Client: The target is an antibiotic biosynthesis monooxygenase from Geodermatophilaceae: PTATPTATPTATPTATPTAAAEPVTVTAARVVRPERRGAFERWAEEILAVAAAFPGNLGATLLHPGEGSSEYHLVYRFADEASLAAWEASPQRRSALEQLRGMVDEERFVRVAGLDSFSPVRRSRARAGG

The starting antibody Fv, with heavy (HC) and light (LC) chains each numbered sequentially, is: VH: EVQLVQSGAEVKKPGATVKISCKVYGYTVTSRQLYWVRQAPGKGLEWMGLIAPRLGVTFYAEKFQGRATMTADTSSDRAYMELSSLRFEDTAVYYCATAVFRGGSLYLDYWGRGTLVTVSS VL: QSVLTQPPSVSGAPGQRVTISCTGSSSNIGARINVHWYQQLPGTAPKLLIYDNNKRPSGVPDRFSGSKSGTSASLAITGLQAEDEADYYCQSSPNSSLGGPFGTGTKLTVL

Folding the sequences together gives this model.
């Protein structure tokens, strides 16, 4: 179980770099054990509220599962790669994630970077036990 | 009825430490985030940081990192903010306020009345 | 750098309409960012006045209203009364301002 890799841009430079100023959206999909849905929702609301206080945060929300699904999506957007990286590396995020233990069966992450593009990049990740 | 009751005014010398309490009523201290905001005389509101007691996390504004410590005590339903190495410019009214996060939106719905801290030699 | 800028002062006579602007950028005030307003009467703590751009908490009269368009938000006060003399602060949420969540503040004087 390795850490989620950060996509490393492989640039063919032809222009002034603008990656630091371009919004980035992350969707973290999590399949939640049915008996832990209430605890997960409280956890999600609290971590998203912490994220909302971080510099550069442009939005943070929880999407609830559709009928017959246990899959939640935490969607958050930052003003640029640097502010997203600061959030992802924060002790606050790390501490909150430790409390997720035992609630989640699967995780998937989609990261959209660039000029307001919503071209999702799917990543599948087997979750270590919870 | 939510109410935040803060400790009384303090006079401190430069280099000292102050610890301000915020007693919460009408909810448990772990059920909401708590913000600390200060206001120097004649100046605007300045966010200092937050504590999310259920998650066990704090997040400080960069200006206060290393000088401010925010804690919560669930047994007494009190939050605390400690500010060390006080300077004359730390003279201000210090507020605690509860945060509401709903629908992706965060705002401060209840405020304490403030604690005046005066730093003077 | 992202700052929520408000005029330092505004004034109006009783019964008039005044507006207070809160200007940011797409990183402060945008499609997914909500703006809240606080009223601080002289010598008192701030009090929530408007949340989620245009909603009033219980007890706030409907002569207070908020709106948001583009990178700007506005607080309007109609039927201005002497008791409205206060400082007013906007706040963006989520917090995307490097200077903190609050605008620079506006002193409203009732003439």
């Amino acid at each position: 179980p390795t850490a989620t890799p950060t996509a490393t841009p492989t640039a063919t430079p032809t222009a002034t770099p603008t990656a630091a100023a371009e919004p980035v959206t992350v969707t973290a999909a999590r399949v939640v054990r049915p008996e832990r849905r209430g605890a997960f929702e409280r956890w999600a609301e609290e971590i998203l509220a912490v994220a909302a206080a971080f510099p550069g945060n442009l939005g943070a929300t929880l999407l609830h599962p559709g009928e017959g699904s246990s899959e939640y999506h935490l969607v958050y957007r930052f003003a640029d790669e640097a502010s997203l990286a600061a959030w992802e590396a924060s002790p606050q995020r790390r501490s909150a994630l430790e409390q997720l233990r035992g609630m989640v069966d699967e995780e998937r992450f989609v990261r959209v970077a660039g000029l307001d593009s919503f071209s999702p990049v799917r990543r599948s990740r087997a979750r270590a036990g919870g | 009825e939510v109410q935040l009751v803060q400790s009384g005014a303090e006079v401190k010398k430069p280099g000292a430490t102050v610890k301000i309490s915020c007693k919460v009523y009408g909810y448990t201290v772990t059920s909401r985030q708590l913000y600390w905001v200060r206001q120097a005389p004649g100046k605007g509101l300045e966010w200092m940081g937050l504590i999310a007691p259920r998650l066990g996390v704090t997040f400080y504004a960069e200006k206060f990192q290393g000088r401010a410590t925010m804690t919560a005590d669930t047994s007494s339903d009190r939050a605390y903010m400690e500010l060390s190495s006080l300077r004359f410019e730390d003279t201000a009214v210090y507020y605690c306020a509860t945060a509401v996060f709903r629908g992706g939106s965060l705002y401060l719905d209840y405020w304490g009345r403030g604690t005046l801290v005066t730093v003077s030699s | 750098q992202s700052v929520l800028t408000q005029p330092p002062s505004v004034s109006g006579a009783p019964g008039q309409r005044v507006t207070i602007s809160c200007t940011g950028s797409s990183s402060n005030i945008g499609a997914r960012i909500n703006v809240h307003w606080y009223q601080q009467l002289p010598g008192t703590a701030p009090k929530l006045l408007i949340y989620d751009n245009n909603k009033r908490p219980s007890g706030v009269p409907d002569r207070f209203s908020g709106s948001k368009s583009g990178t700007s938000a506005s607080l309007a006060i109609t039927g201005l009364q002497a008791e409205d003399e206060a400082d007013y602060y906007c706040q963006s949420s989520p917090n995307s301002s490097l200077g903190g969540p609050f605008g620079t503040g506006t002193k409203l004087t009732v003439l």

Consultant: Every structure and binding effect here is computed, and none is measured.

Client: LC P94 rests against target A52, N57, L58 and G59. Should I prioritize LC P94N?

Consultant: Yes, predicted binding rises, and this becomes the template. The asparagine trades that packing for a hydrogen bond to the backbone of target N57, suggesting that this loop rewards a short polar partner.

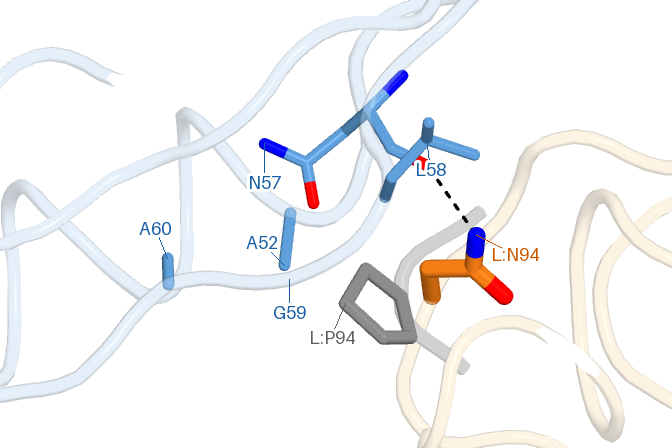
LC P94N beside target N57 and L58, with the old side chain gray, the new one orange and the target blue. Dashes in these pictures mark polar contacts in a single prediction; a bond that most other predictions lack is treated as absent in the text.

Client: HC L106, in CDR-H3, touches target A49. Where does HC L106K stand relative to the template?

Consultant: Far behind in the predictions. No reliable pose emerges, but a charge is probably unwelcome against alanine's nonpolar methyl group.

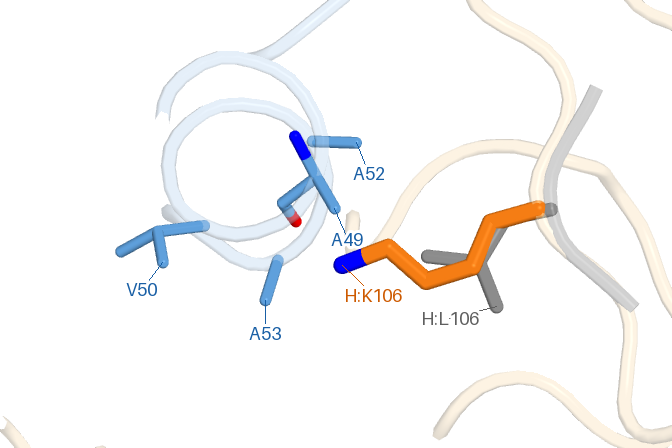
HC L106K overlaid on the earlier pose, near target A49 and A52.

Client: HC G56, in CDR-H2, has no steady contact. Would HC G56H be preferred over the template?

Consultant: Yes, it is predicted to bind better and is carried forward. The histidine lies against target Q99, and the backbones of HC H56 and L55 both hydrogen-bond to target S95. HC L55 also reaches target W43. Replacing flexible glycine may steady the loop against the helix.

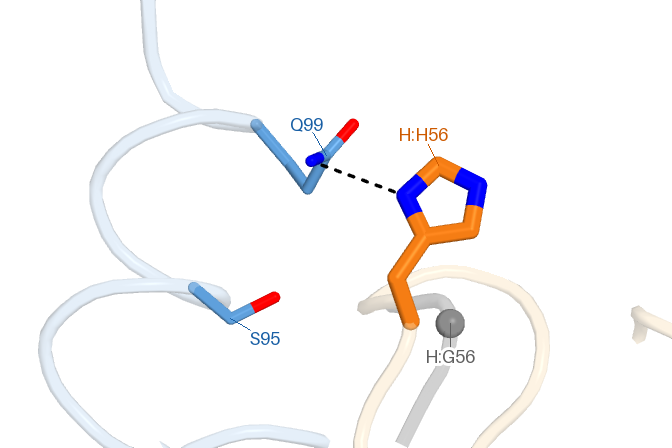
HC G56H with target S95 and Q99.

Client: HC S31 grazes target E46, and LC N94 bonds to the backbone of target N57. Evaluate HC S31T/LC N94K.

Consultant: It is expected to underperform the template badly. The threonine still only grazes, while the lysine lies against target N57 and L58 without the bond. The pose shifts, and LC N95 loses its backbone bond to target A52. Disruption of CDR-L3 is plausible, though neither substitution is isolated.

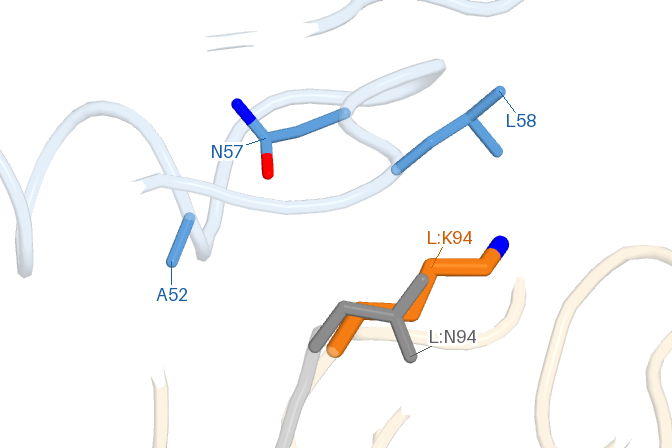
LC N94K near target A52, N57 and L58, with the old binder overlaid on the new pose.

Client: HC V57 touches target V50 and Q92. LC N95 bonds backbone to backbone with target A52 and touches A53. Does binding rise after HC V57I/LC N95S?

Consultant: No, predicted binding falls steeply, with no dependable pose to inspect. Isoleucine might crowd its site, or serine might support the loop less well.

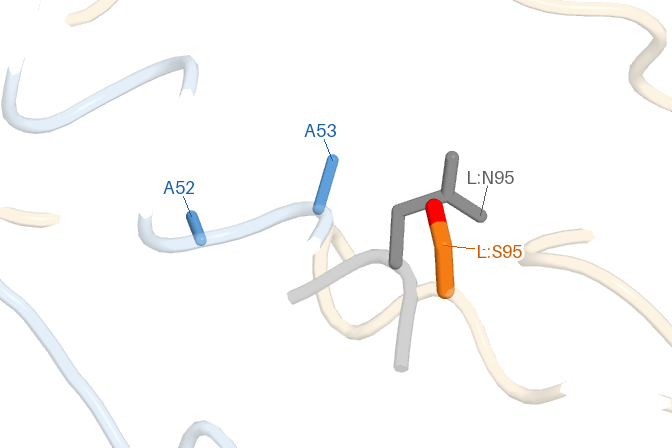
LC N95S overlaid on the earlier pose, beside target A52 and A53.

Client: LC N94 bonds to target N57, while LC S96 brushes target A53. Should I prioritize LC N94P/S96N?

Consultant: No, computed binding drops sharply. Proline touches target A52 but cannot donate a hydrogen bond, and LC N96 has no steady contact. Undoing the earlier gain probably contributes, although the other substitution may cost something too.

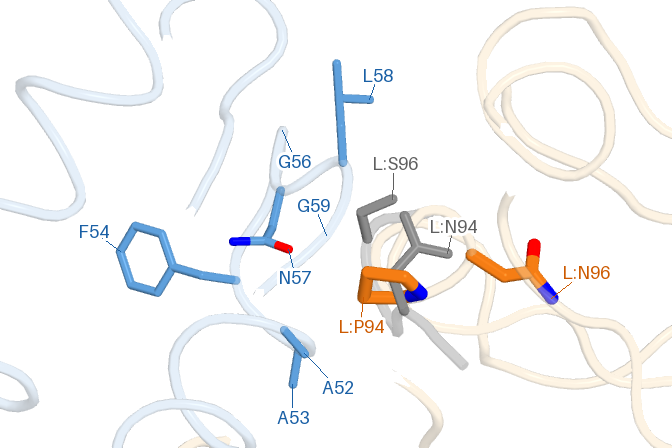
LC N94P/S96N near target A52, A53 and N57.

Client: HC F59 sits against target A53, F54 and Q92, and LC S96 skims A53. Where does HC F59E/LC S96D stand?

Consultant: Far behind the template, as modelled. The binder adopts a different pose, where the glutamate forms a salt bridge with target R122 and the aspartate has no steady partner. The original, largely nonpolar patch probably suits an aromatic ring better than added acids.

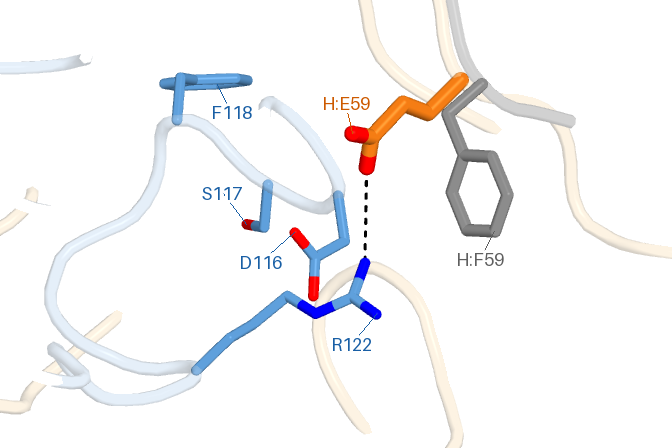
HC F59E near target F118 and R122, with the old binder overlaid on the new pose.

Client: HC T30 just reaches target E46, and HC A99 makes no lasting contact. Would HC T30N/A99V be preferred?

Consultant: Yes, it is predicted to bind better and becomes the template. Neither new residue touches the target consistently, so the contacts do not explain the gain or show which substitution matters.

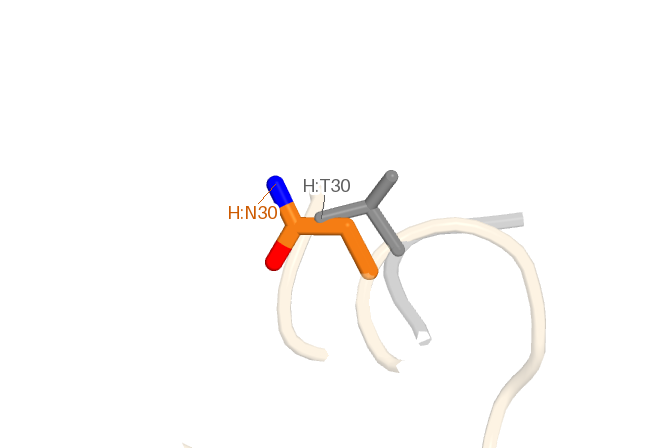
HC T30N, with no target residue close enough to draw.

Client: HC H56 engages target S95 and Q99, and LC I33 leans on target L58. Evaluate HC H56G/LC I33R.

Consultant: It is expected to fall far short of the template. Glycine gives up the histidine's contacts. Arginine still touches target L58, but LC N94 and N95 lose their bonds to the target backbone. Both chains lose contacts, so the cost may be shared.

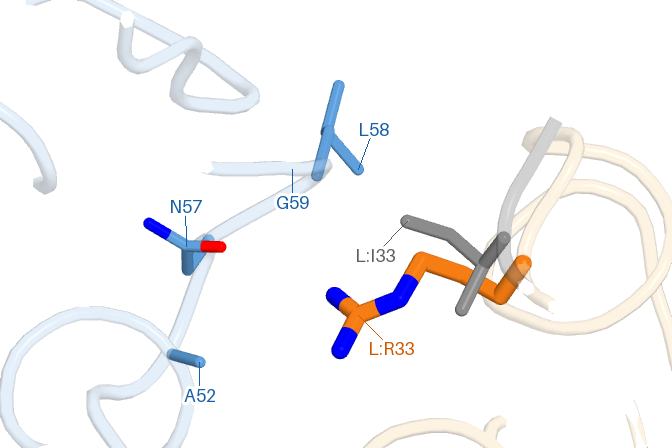
LC I33R near target N57 and L58.

Client: HC F101 covers target E45, L48, A49 and A60, while LC S26 has no steady partner. Does HC F101L/LC S26Y do anything to binding?

Consultant: Yes, it weakens predicted binding. Leucine touches target E45, E46 and A49 but misses L48 and A60. Tyrosine meets target L58 and hydrogen-bonds to R77, and LC S96 gains a bond to the backbone of target N57. These additions may not repay the loss of the phenylalanine's reach.

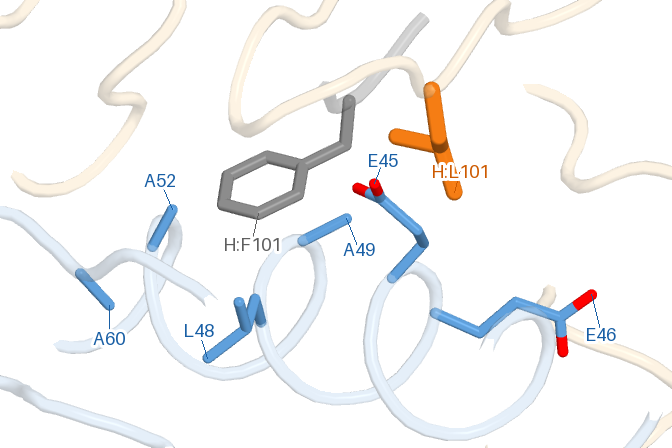
HC F101L with target E45, L48, A49 and A60.

Client: LC N95 holds target A52 through its backbone and touches A53. Does binding rise after LC N95L?

Consultant: No, it falls heavily in the predictions, and no trustworthy pose remains. Although the bond uses backbone atoms, the asparagine side chain may help shape the loop that presents them.

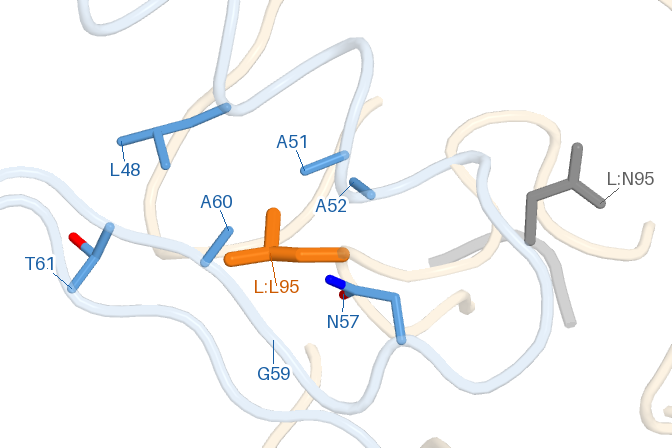
LC N95L overlaid on the earlier pose, near target A52 and N57.

Client: HC H56 bonds to target S95 and rests on Q99. Should I prioritize HC H56K?

Consultant: There is no particular reason to, as predicted binding is about unchanged, and histidine stays. Lysine keeps the backbone bond without the packing, suggesting that backbone placement matters more here than the ring.

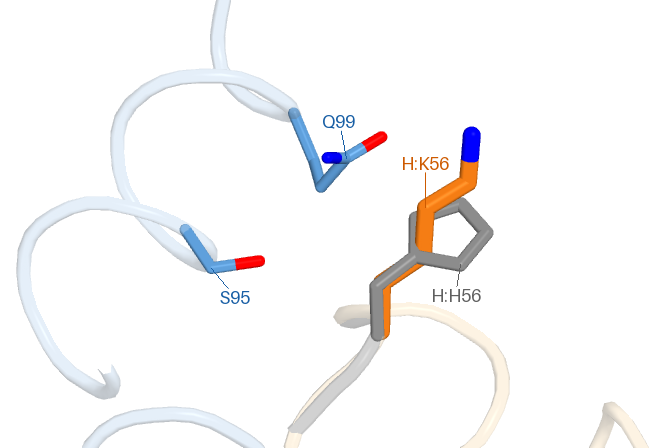
HC H56K with target S95 and Q99.

Client: HC L106 contacts target A49. Where does HC L106N stand?

Consultant: Far behind the template in computed binding. Asparagine hardly reaches that alanine. Together with the lysine result, this points to a need for hydrophobic packing here.

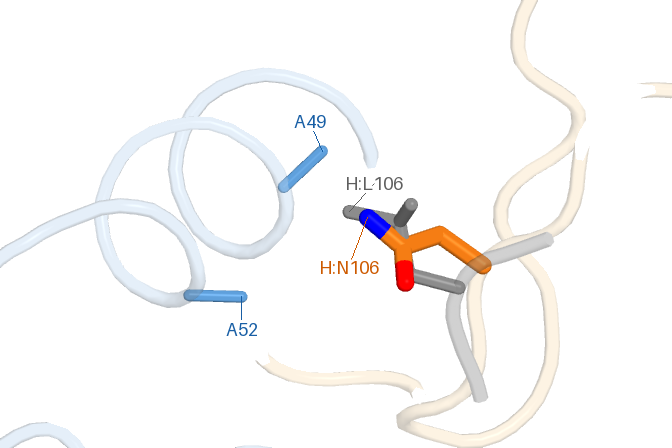
HC L106N beside target A49 and A52.

Client: HC S31 grazes target E46, and LC S26 lacks a stable contact. Would HC S31A/LC S26A be preferred?

Consultant: No, the two designs are predicted to bind about equally, so the template stays. The contacts are as sparse as before, and both hydroxyls appear dispensable.

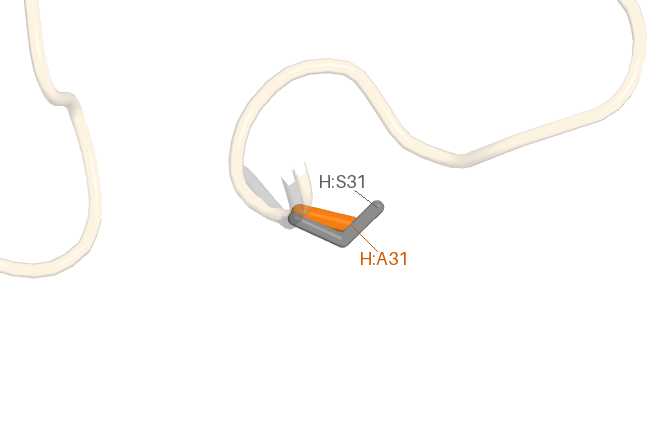
HC S31A, with the old binder overlaid on the new pose and no target residue near enough to draw.

Client: LC S27 lightly touches target N57 and L58. Evaluate LC S27F.

Consultant: It probably matches the template in modelled binding and is not kept. The ring lies against target L58 and A79, and LC N95 gains a bond to the backbone of target A53. The contacts do not explain why these additions bring no gain.

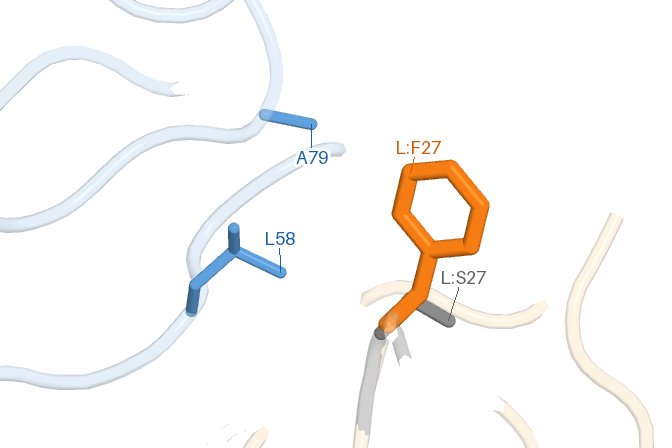
LC S27F with target L58 and A79.

Client: HC Q33 skims target E46, A49 and V50, and LC A31 sits on target L58. Does HC Q33F/LC A31R do anything to binding?

Consultant: Yes, it greatly weakens predicted binding. Phenylalanine presses on the residues glutamine skimmed, while arginine loses target L58. The pose shifts and adds some packing elsewhere, but HC W47 loses target A53, HC F101 loses target L48, and HC T58 loses its bond to target Q92. Added bulk at either position may displace the binder.

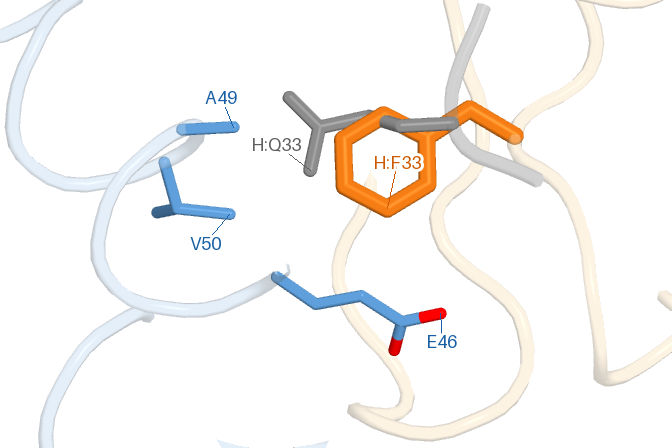
HC Q33F with target E46, A49 and V50.

Client: Which design is best overall?

Consultant: The one carrying HC T30N/G56H/A99V and LC P94N, predicted to bind far better than the start, with a confidently modelled interface: VH: EVQLVQSGAEVKKPGATVKISCKVYGYTVNSRQLYWVRQAPGKGLEWMGLIAPRLHVTFYAEKFQGRATMTADTSSDRAYMELSSLRFEDTAVYYCATVVFRGGSLYLDYWGRGTLVTVSS VL: QSVLTQPPSVSGAPGQRVTISCTGSSSNIGARINVHWYQQLPGTAPKLLIYDNNKRPSGVPDRFSGSKSGTSASLAITGLQAEDEADYYCQSSNNSSLGGPFGTGTKLTVL

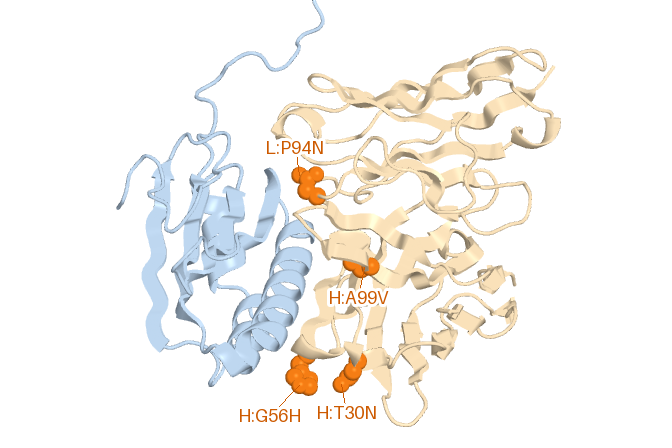
The final complex, with the target pale blue, the binder pale orange and the substituted side chains as orange spheres.

Client: What does this target want from a binder?

Consultant: The predictions favor hydrophobic side chains along the target helix bearing L48, A49 and A53: phenylalanine at HC 59 and 101, and leucine at HC 106. The leucine has the clearest support, since the rings change only in paired substitutions. HC L55 and V57 add nonpolar packing, and HC R54, never varied, forms a salt bridge with target E46.

Around that core, they favor asparagines at LC 94 and 95, bonding to the target backbone at N57 and A52, and histidine or lysine at HC 56, whose backbone bonds to target S95. Nonpolar LC A31 and I33 cover target L58.

They argue against polar or charged residues at HC 106, glycine at HC 56, and replacing either of those LC asparagines. Paired substitutions also caution against arginine at LC 31 or 33 and extra bulk at HC 33. New contacts seem not to pay when they cost established ones.